# Step-by-Step Swaps on a Minibinder for a Lipocalin-Like Protein

The target is a lipocalin-like domain-containing protein from Bacteria.

Target sequence: MSDKRFVGTWKLKSVMKKSSAGTVSKPFADYPLGYISYMPDGFMHAILMKSERNPIGVPPEELIDAASTKKLFISWRYIKAGIRYLKAMTSFVSYCGTYEIREDTVVHRAKAATIPDWIGTDLSRKFVFGENTLTLTAHDNAGNVMDLIWERVL

Starting minibinder, the first parent sequence: NEEELEEVLDFIDEIFENLENQLFFFAGDTMSAEEIEKAAEQLEIQKEEMKSLVRYLSDKIKEQEQ

The two are predicted to dock like this:
Amino acid sequence: MSDKRFVGTWKLKSVMKKSSAGTVSKPFADYPLGYISYMPDGFMHAILMKSERNPIGVPPEELIDAASTKKLFISWRYIKAGIRYLKAMTSFVSYCGTYEIREDTVVHRAKAATIPDWIGTDLSRKFVFGENTLTLTAHDNAGNVMDLIWERVL
Amino acid sequence: NEEELEEVLDFIDEIFENLENQLFFFAGDTMSAEEIEKAAEQLEIQKEEMKSLVRYLSDKIKEQEQ
């Protein structure tokens, strides 16, 4: 089923996670940044990240040169850079694909994603529209719930 | 130095927190509750092992410098 209320671009306003034990947390910290767009042709794009991002701390030319010559050896500089790289990449989620609406659920069918294991999977979200908001709710089989509140961009 | 080591260990904590949240997005229809619990246990183990490895490497680098 098609629901034209989805069509457009939405900016991420908040992300709240509640565990099955009732613990509340913020997976993208106090200031999440992201956009989700739904197209009339049935395609969607999503990007989500923490807005604070630490630099890698090593110039790209230096990393490329070390990798190309296989002279990368154990040094604190490169251990630190590697950890900073992982932190940056794990705090960033993006995917795109098709979407389908089923009653109170939107199913995102990922075709491309930063996390390779998402490609070819269905990412289901319950949805609720407000006046200018779209709340998407994700859950898992262990009873954890995540609410993502999006606001329409004009 | 010790301040930089503590910063890196904190980053490792953040990395694994990020990975746990990403596991959540994937787990919905694809993982049972048991699989989710097992994966979370493994993430905690791998986090502590990574922190131990980094501490070990930090010590070895200090020995090489002196």

The structures here, and every effect on binding, are plausible estimates from a structure prediction model; nothing was measured.

## Step 1: Ser32 to Gln and Ala33 to Trp

Both swaps fell where the binder's loop runs into its second helix. Ser32, in the loop, only grazed the target's Asn141, while Ala33, the first of the pair to sit in the helix, rested against the target's Ala142.

This double swap underperformed the parent sequence in silico, so the parent stayed as it was. Gln32 found no lasting partner, and Trp33 still met only Ala142. Elsewhere, the binder's Asn21 lost its hydrogen bond to the target's Lys17, and Phe24 lost touch with Ala138 and His139. Tryptophan's bulk may have been more than this spot could absorb.

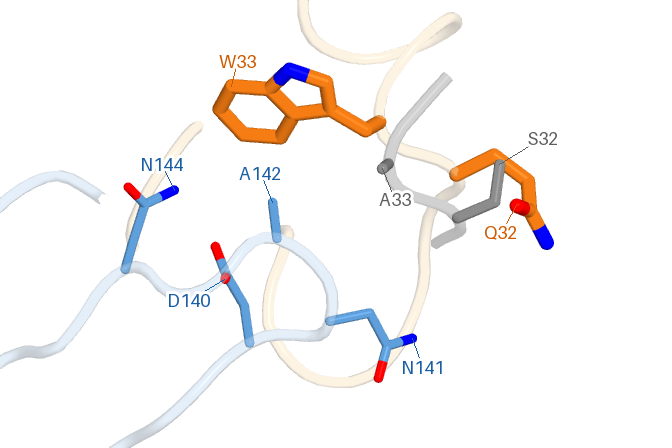
Close-up of Ser32 to Gln and Ala33 to Trp, with the old side chains in gray, the new ones in orange and the target's Asp140, Asn141, Ala142 and Asn144 in blue. The close-ups each come from a single predicted structure, whose polar contacts are dashed; the discussion ignores those that don't recur across predictions.

## Step 2: Phe25 to Met and Asp29 to Ser

Phe25, on the binder's first helix, touched a broad group of target residues: Phe28, Trp118, Arg125, Met146 and Leu148. Asp29, in the loop, made a hydrogen bond to the target's Ser124.

Predicted affinity held level, and the parent sequence was kept. Met25 touched only Trp118 and Met146, and Ser29 merely brushed His139 and Asn141. Methionine is also nonpolar, which may be why it could stand in for phenylalanine despite the smaller contact.

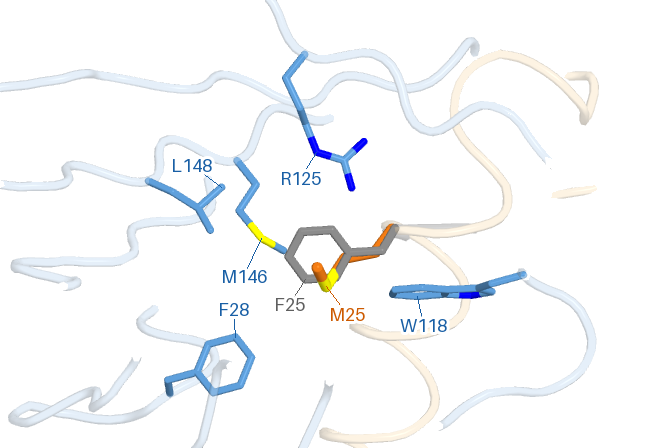
Close-up of Phe25 to Met beside the target's Phe28, Trp118, Arg125, Met146 and Leu148.

## Step 3: Phe11 to Asp and Phe25 to Met

The Phe25 swap returned with a new partner. Phe11, on the first helix, lay against the target's Ile83, Arg84 and Lys87. Phe25 had the same wide set of contacts as before.

This pair outperformed the parent sequence in silico, and both swaps were carried forward. Asp11 gave up Ile83 and Arg84 but formed a salt bridge with Lys87, and the binder's Glu14 gained one with Lys50. Met25 again kept Trp118 and Met146. An acid facing a basic patch is a likely reason for the gain, though the two swaps were scored together.

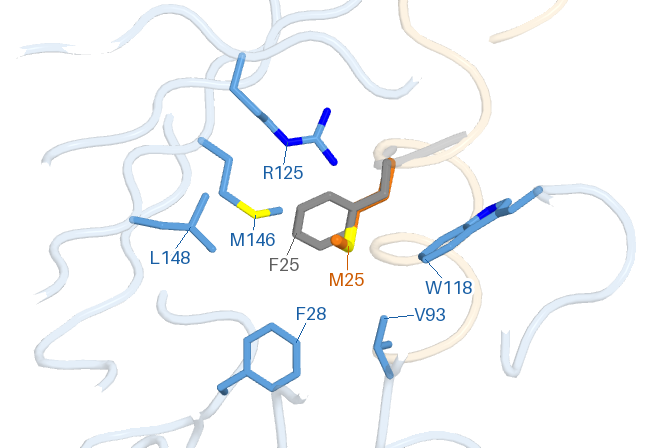
Close-up of Phe25 to Met beside the target's Phe28, Val93, Trp118, Arg125, Met146 and Leu148.

## Step 4: Ile15 to Lys and Phe24 to Met

Both positions are on the first helix. Ile15 nestled among the target's Ile83, Leu86 and Lys87. Phe24 touched seven target residues: Lys17, Ala138, His139, Asp140, Asn144, Val145 and Met146.

The result was a large predicted loss, and the parent sequence remained in place. Lys15 kept only Leu86, and Met24 lost Lys17, Ala138 and Asp140. Placing a positive charge near the target's Lys87, in place of a nonpolar side chain, probably hurt; how much the smaller Met24 added cannot be separated out.

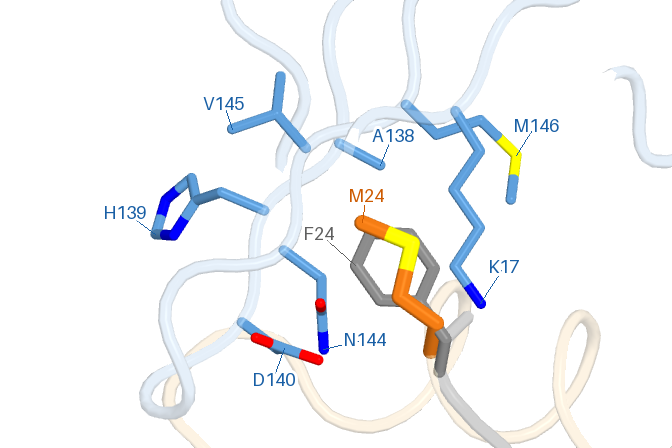
Close-up of Phe24 to Met beside the target's Lys17, Ala138, His139, Asp140, Asn144, Val145 and Met146.

## Step 5: Met25 to Phe and Phe26 to Tyr

Here Met25 went back to the original phenylalanine while its first-helix neighbor changed too. Met25 touched the target's Trp118 and Met146; Phe26 touched Asp117 and Trp118.

The modelled interaction was essentially unchanged, and the parent sequence stood. Phe25 recovered Phe28 but not Arg125 or Leu148, and Tyr26 exchanged Asp117 for Thr121. Both new side chains are aromatic, so they could plausibly fill much the same role beside Trp118.

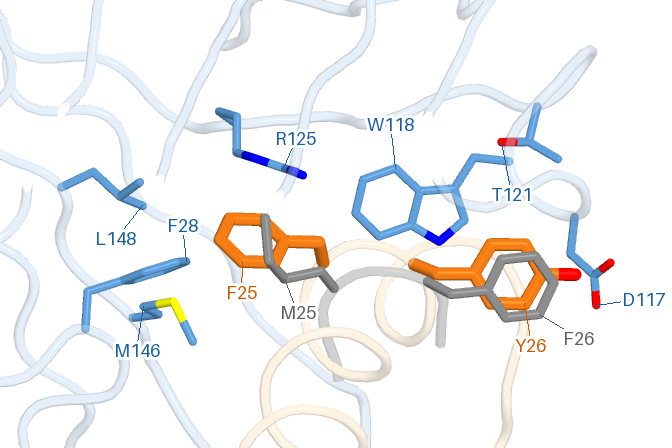
Close-up of Met25 to Phe and Phe26 to Tyr beside the target's Phe28, Asp117, Trp118, Thr121, Arg125, Met146 and Leu148.

## Step 6: Ile12 to Phe and Glu14 to Lys

Ile12, on the first helix, touched the target's Ile83. Two residues along, Glu14 lay against Lys87 and formed salt bridges with both Lys50 and Lys87.

Predicted affinity decreased sharply, so neither swap was kept. Phe12 held on to Ile83, but Lys14 lost both salt bridges while still lying against Lys87. The likeliest cause is charge: a lysine was set among the target's own lysines, where like charges repel.

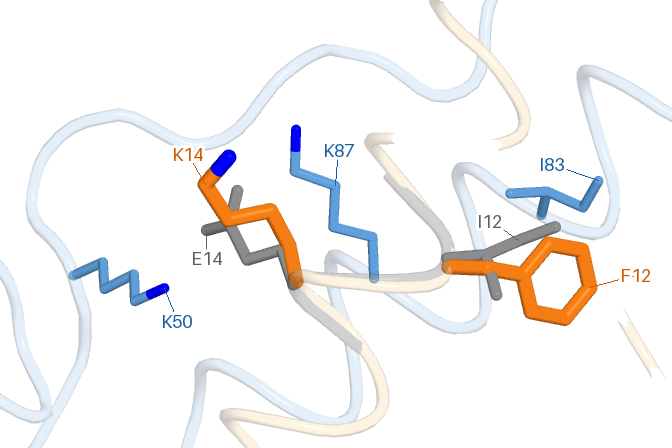
Close-up of Ile12 to Phe and Glu14 to Lys beside the target's Lys50, Ile83 and Lys87.

## Step 7: Ile12 to Glu and Ala33 to Glu

Two acids were introduced, one on each helix. Ile12 touched the target's Ile83, and Ala33 touched Ala142.

This step brought a predicted loss, and the parent sequence did not change. The contact list gives little warning of it: Glu12 still reached Ile83, and Glu33 even added Asn141 to Ala142. One reasonable inference is that a charged side chain is a poor match for nonpolar Ile83, but the part played by Glu33 is unknown.

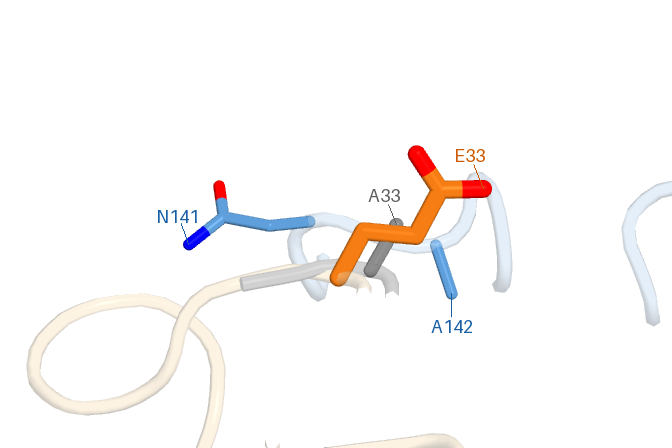
Close-up of Ala33 to Glu beside the target's Asn141 and Ala142.

## Step 8: Ser32 to Asn and Ala33 to Met

The loop-to-helix junction was revisited with different side chains. Ser32 still made only slight contact with the target's Asn141, and Ala33 still rested on Ala142.

The model saw no real difference, and the parent sequence was retained. Asn32 and Met33 touched the same target residues as the side chains they replaced. Methionine is slimmer than tryptophan and, unlike glutamate, uncharged, which may be why it was tolerated here.

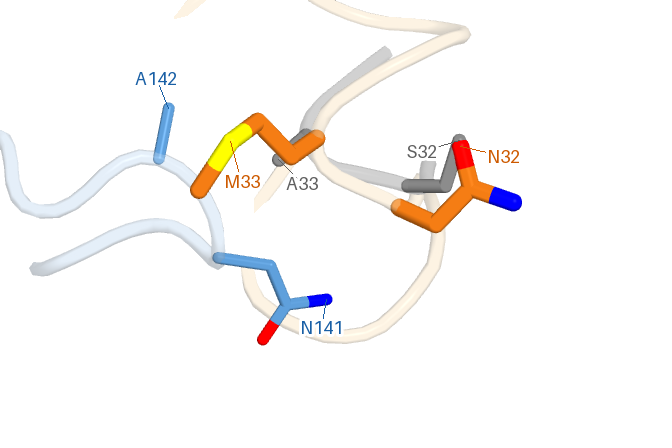
Close-up of Ser32 to Asn and Ala33 to Met beside the target's Asn141 and Ala142.

## Step 9: Asp11 to Glu and Phe26 to Tyr

Asp11, acquired in step 3, touched the target's Lys87 and held a salt bridge with it. Phe26 touched Asp117 and Trp118.

Predicted affinity was flat, and the parent sequence carried on. Glu11 touched Ile83 and Lys87 without the salt bridge, and Tyr26 added Thr121. Around them, the binder's Glu7 gained a salt bridge with Lys80, while Glu14 lost the one with Lys50. Since glutamate keeps the negative charge of aspartate, a similar result is unsurprising.

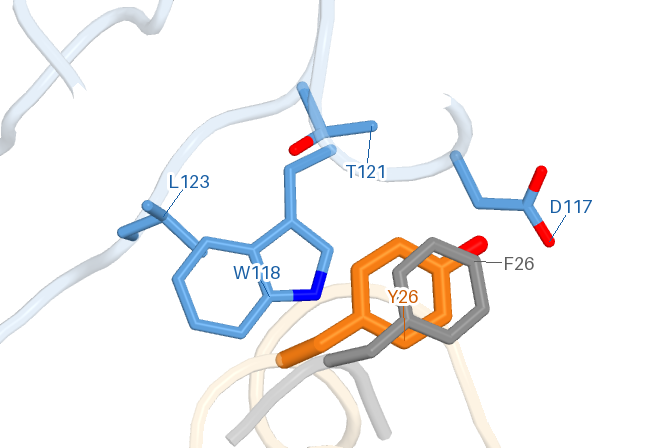
Close-up of Phe26 to Tyr beside the target's Asp117, Trp118, Thr121 and Leu123.

## Step 10: Leu19 to Ser and Asn21 to Gln

Leu19, on the first helix, lay against the target's Thr90. Asn21 touched Pro27 and made a hydrogen bond to Lys17.

Nothing was gained or lost overall in the prediction, and the parent sequence stayed. Yet contacts did thin out: Ser19 only skimmed Thr90, Gln21 kept Pro27 but not the Lys17 hydrogen bond, and Phe24 lost Ala138, His139 and Met146. The contacts do not explain why the result held steady.

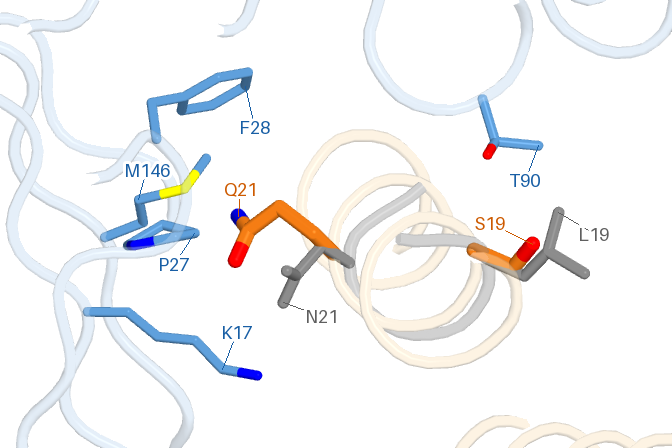
Close-up of Leu19 to Ser and Asn21 to Gln beside the target's Lys17, Pro27, Phe28, Thr90 and Met146.

## Step 11: Gln22 to His and Ile36 to Leu

Gln22, on the first helix, touched the target's Val93 and Ile115, and its side chain made a hydrogen bond to the backbone of Thr90. Ile36, on the second helix, touched Asp140, Asn141 and Ala142.

The two swaps matched the parent sequence in silico, which was therefore kept. His22 preserved the hydrogen bond and both nonpolar contacts, and Leu36 kept all three of its neighbors. Histidine is polar like glutamine, and leucine is nonpolar like isoleucine, so each probably did a similar job.

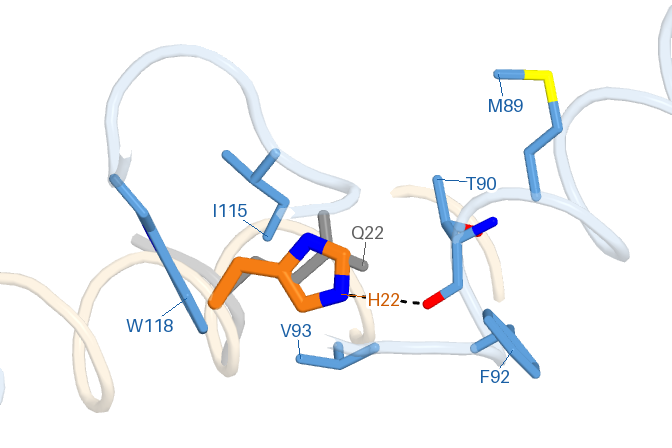
Close-up of Gln22 to His beside the target's Met89, Thr90, Phe92, Val93, Ile115 and Trp118.

## Step 12: Glu7 to Gln and Ile36 to Leu

Glu7, on the first helix, had no lasting contact with the target. Ile36 had the contacts described in the previous step.

Once more the modelled interaction neither strengthened nor weakened, and the parent sequence remained. Gln7 was as idle as Glu7, and Leu36 kept Asp140 and Ala142 but not Asn141. Leucine's close match to isoleucine in size and polarity fits this outcome.

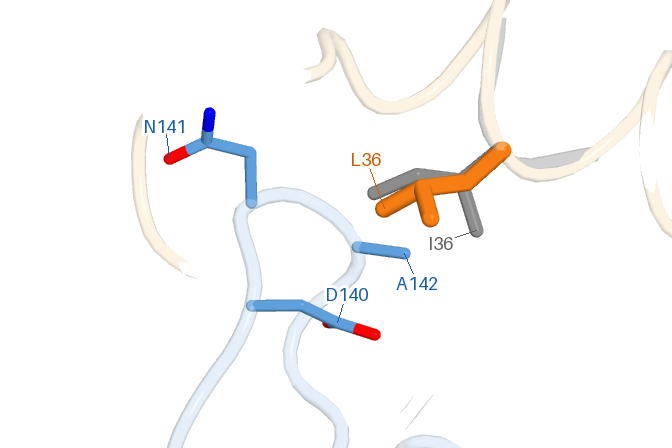
Close-up of Ile36 to Leu beside the target's Asp140, Asn141 and Ala142.

## Step 13: Gln22 to Tyr and Ile36 to Asn

The same two positions as in step 11 now received different side chains. Gln22 still had its hydrogen bond to the backbone of Thr90, and Ile36 still sat against Asp140, Asn141 and Ala142.

The pair produced a predicted loss and was set aside. Tyr22 kept Val93 and Ile115 but not the hydrogen bond, although the binder's Asn18 formed one to the same backbone. Asn36 had only glancing contact with Asp140 and Asn141. Trading a nonpolar side chain for a polar one at 36 may have contributed, as may the lost bond at 22.

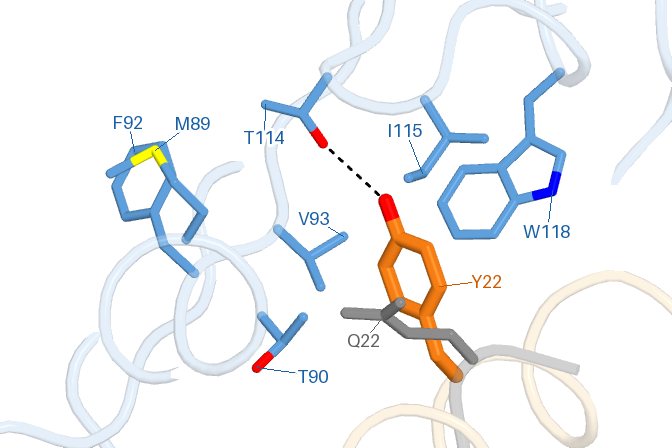
Close-up of Gln22 to Tyr beside the target's Met89, Thr90, Phe92, Val93, Thr114, Ile115 and Trp118.

## Step 14: Met25 to Phe and Phe26 to Leu

Met25 touched the target's Trp118 and Met146, and Phe26 touched Asp117 and Trp118.

The prediction barely moved, and the parent sequence was left alone. Phe25 and Leu26 met exactly the target residues their predecessors had. All the side chains involved are nonpolar, which probably matters more here than their precise shape.

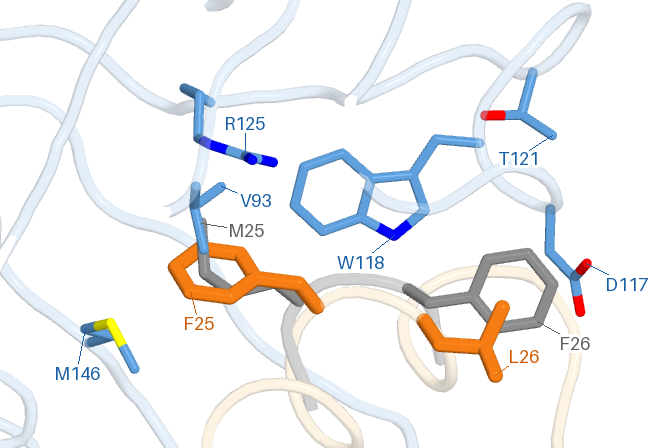
Close-up of Met25 to Phe and Phe26 to Leu beside the target's Val93, Asp117, Trp118, Thr121, Arg125 and Met146.

## Step 15: Val8 to Ile and Met31 to Leu

Val8, on the first helix, touched the target's Trp76, Lys80 and Ile83. Met31, in the loop, made a hydrogen bond to Asn141 through its backbone.

Predicted affinity came out equivalent, so the parent sequence kept its place. Ile8 added Arg84 to its contacts, and Leu31 made the same backbone hydrogen bond. Both swaps kept a nonpolar side chain of similar size, a likely reason for so little change.

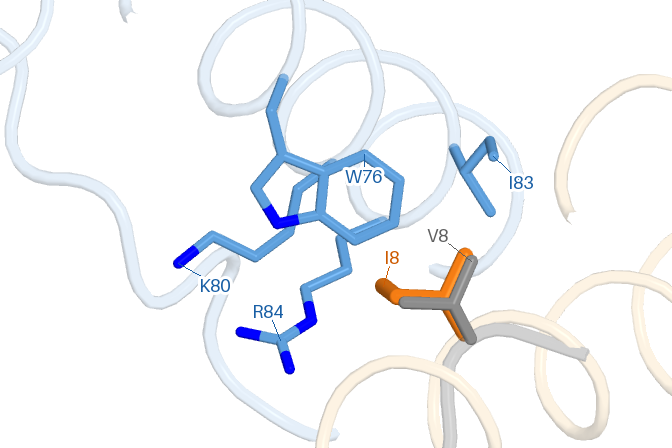
Close-up of Val8 to Ile beside the target's Trp76, Lys80, Ile83 and Arg84.

## Step 16: Glu4 to Asp and Asn21 to Phe

Glu4, near the start of the first helix, touched the target's Trp76, made a hydrogen bond to it, and formed a salt bridge with Lys80. Asn21 had its hydrogen bond to Lys17 and its contact with Pro27.

The modelled interaction got stronger, and both swaps joined the parent sequence. Asp4 kept Trp76 and the salt bridge but lost the hydrogen bond. Phe21 left Lys17 and Pro27 for Phe28 and Met146. A nonpolar aromatic side chain suits those two neighbors, so Phe21 may account for much of the gain, though no step tested it alone.

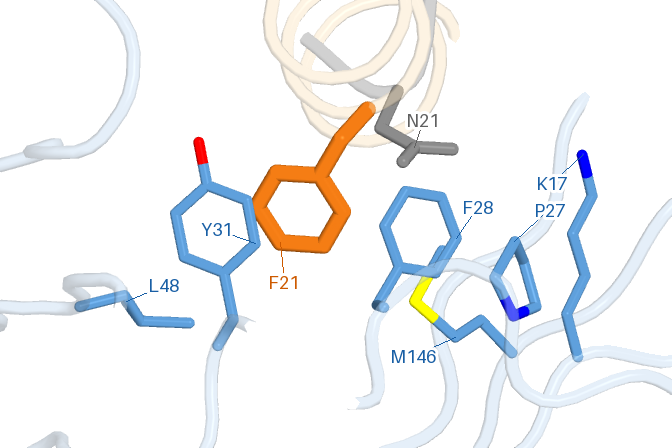
Close-up of Asn21 to Phe beside the target's Lys17, Pro27, Phe28, Tyr31, Leu48 and Met146.

## Step 17: Asn18 to Thr and Met50 to Tyr

Asn18, on the first helix, made hydrogen bonds to the target's Lys50 and Thr90 and touched Thr90 and Ser91. Met50, on the second helix, made only faint contact with Ile83 and Leu86.

In silico, the new pair underperformed the parent sequence, which was kept. Thr18 touched Thr90 alone, with no hydrogen bonds, and Tyr50 had no stable target contact. Threonine's shorter polar side chain may not have replaced what asparagine offered.

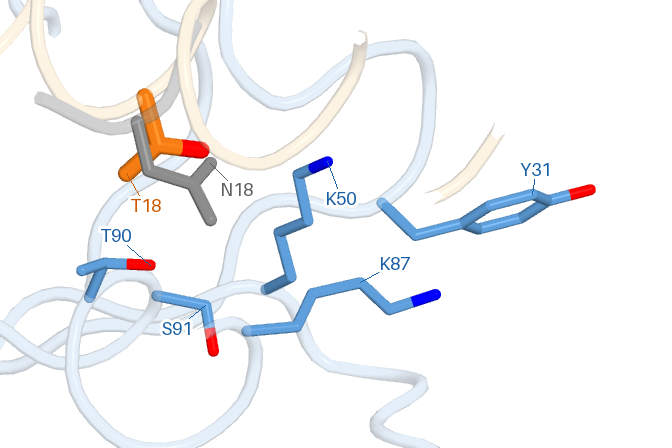
Close-up of Asn18 to Thr beside the target's Tyr31, Lys50, Lys87, Thr90 and Ser91.

## Step 18: Gly28 to Asp and Gln64 to Phe

Gly28, in the loop, made a hydrogen bond to the target's Asn141 through its backbone. Gln64, far along the second helix, used its side chain for a hydrogen bond to the backbone of Ile74.

Predicted affinity decreased, and neither swap was adopted. Asp28 did gain a salt bridge with Arg125 and a hydrogen bond to the backbone of Ser124, but the link to Asn141 was gone. Phe64 touched Leu72 and, being nonpolar, could not replace glutamine's hydrogen bond. Those two losses may have outweighed the new contacts.

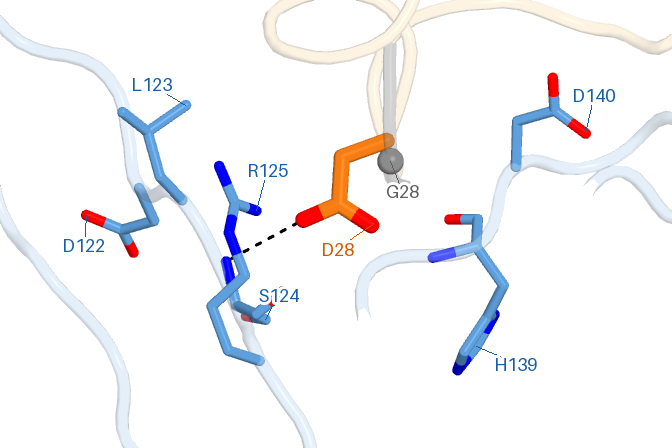
Close-up of Gly28 to Asp beside the target's Asp122, Leu123, Ser124, Arg125, His139 and Asp140.

## The final design

The best design was the parent sequence left by step 16. It carries Glu4 to Asp, Phe11 to Asp, Asn21 to Phe and Phe25 to Met, and has a large predicted gain over the starting minibinder.

Final sequence: NEEDLEEVLDDIDEIFENLEFQLFMFAGDTMSAEEIEKAAEQLEIQKEEMKSLVRYLSDKIKEQEQ

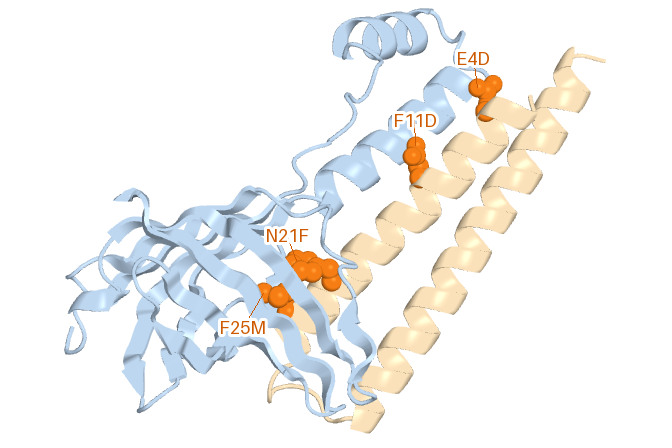
The whole final complex, with the target in pale blue, the binder in pale orange and the side chains that differ from the start as orange spheres.

## What this target wants from a binder

The binder's first helix carries most of the modelled interface. Where it faces the target's Lys50, Lys80 and Lys87, the predictions favor acids at positions 4, 11 and 14. Lysine at 14 or 15 came with the largest predicted losses, each time beside a second swap, so added positive charge is best avoided there.

Between those acids, positions 8, 12 and 15 meet Ile83 and its surroundings and appear to want nonpolar side chains. Farther along, position 24 is best left as Phe, with its wide reach, while 25 and 26 accepted several nonpolar or aromatic choices. Phe at 21, facing Phe28 and Met146, looks favorable, with the caution that it arrived together with Asp4.

Polar side chains still have a place. Asn18 and Gln22 hydrogen-bond around Thr90; His also worked at 22, whereas Thr at 18 and Tyr at 22 were each part of a losing pair.

On the second helix, position 33 tolerated Ala or Met, but pairs containing Trp or Glu there did worse. Position 36 seems to want Ile or Leu rather than Asn. Gly28 and Gln64 are sensibly kept for their hydrogen bonds, although their replacements were tested only together.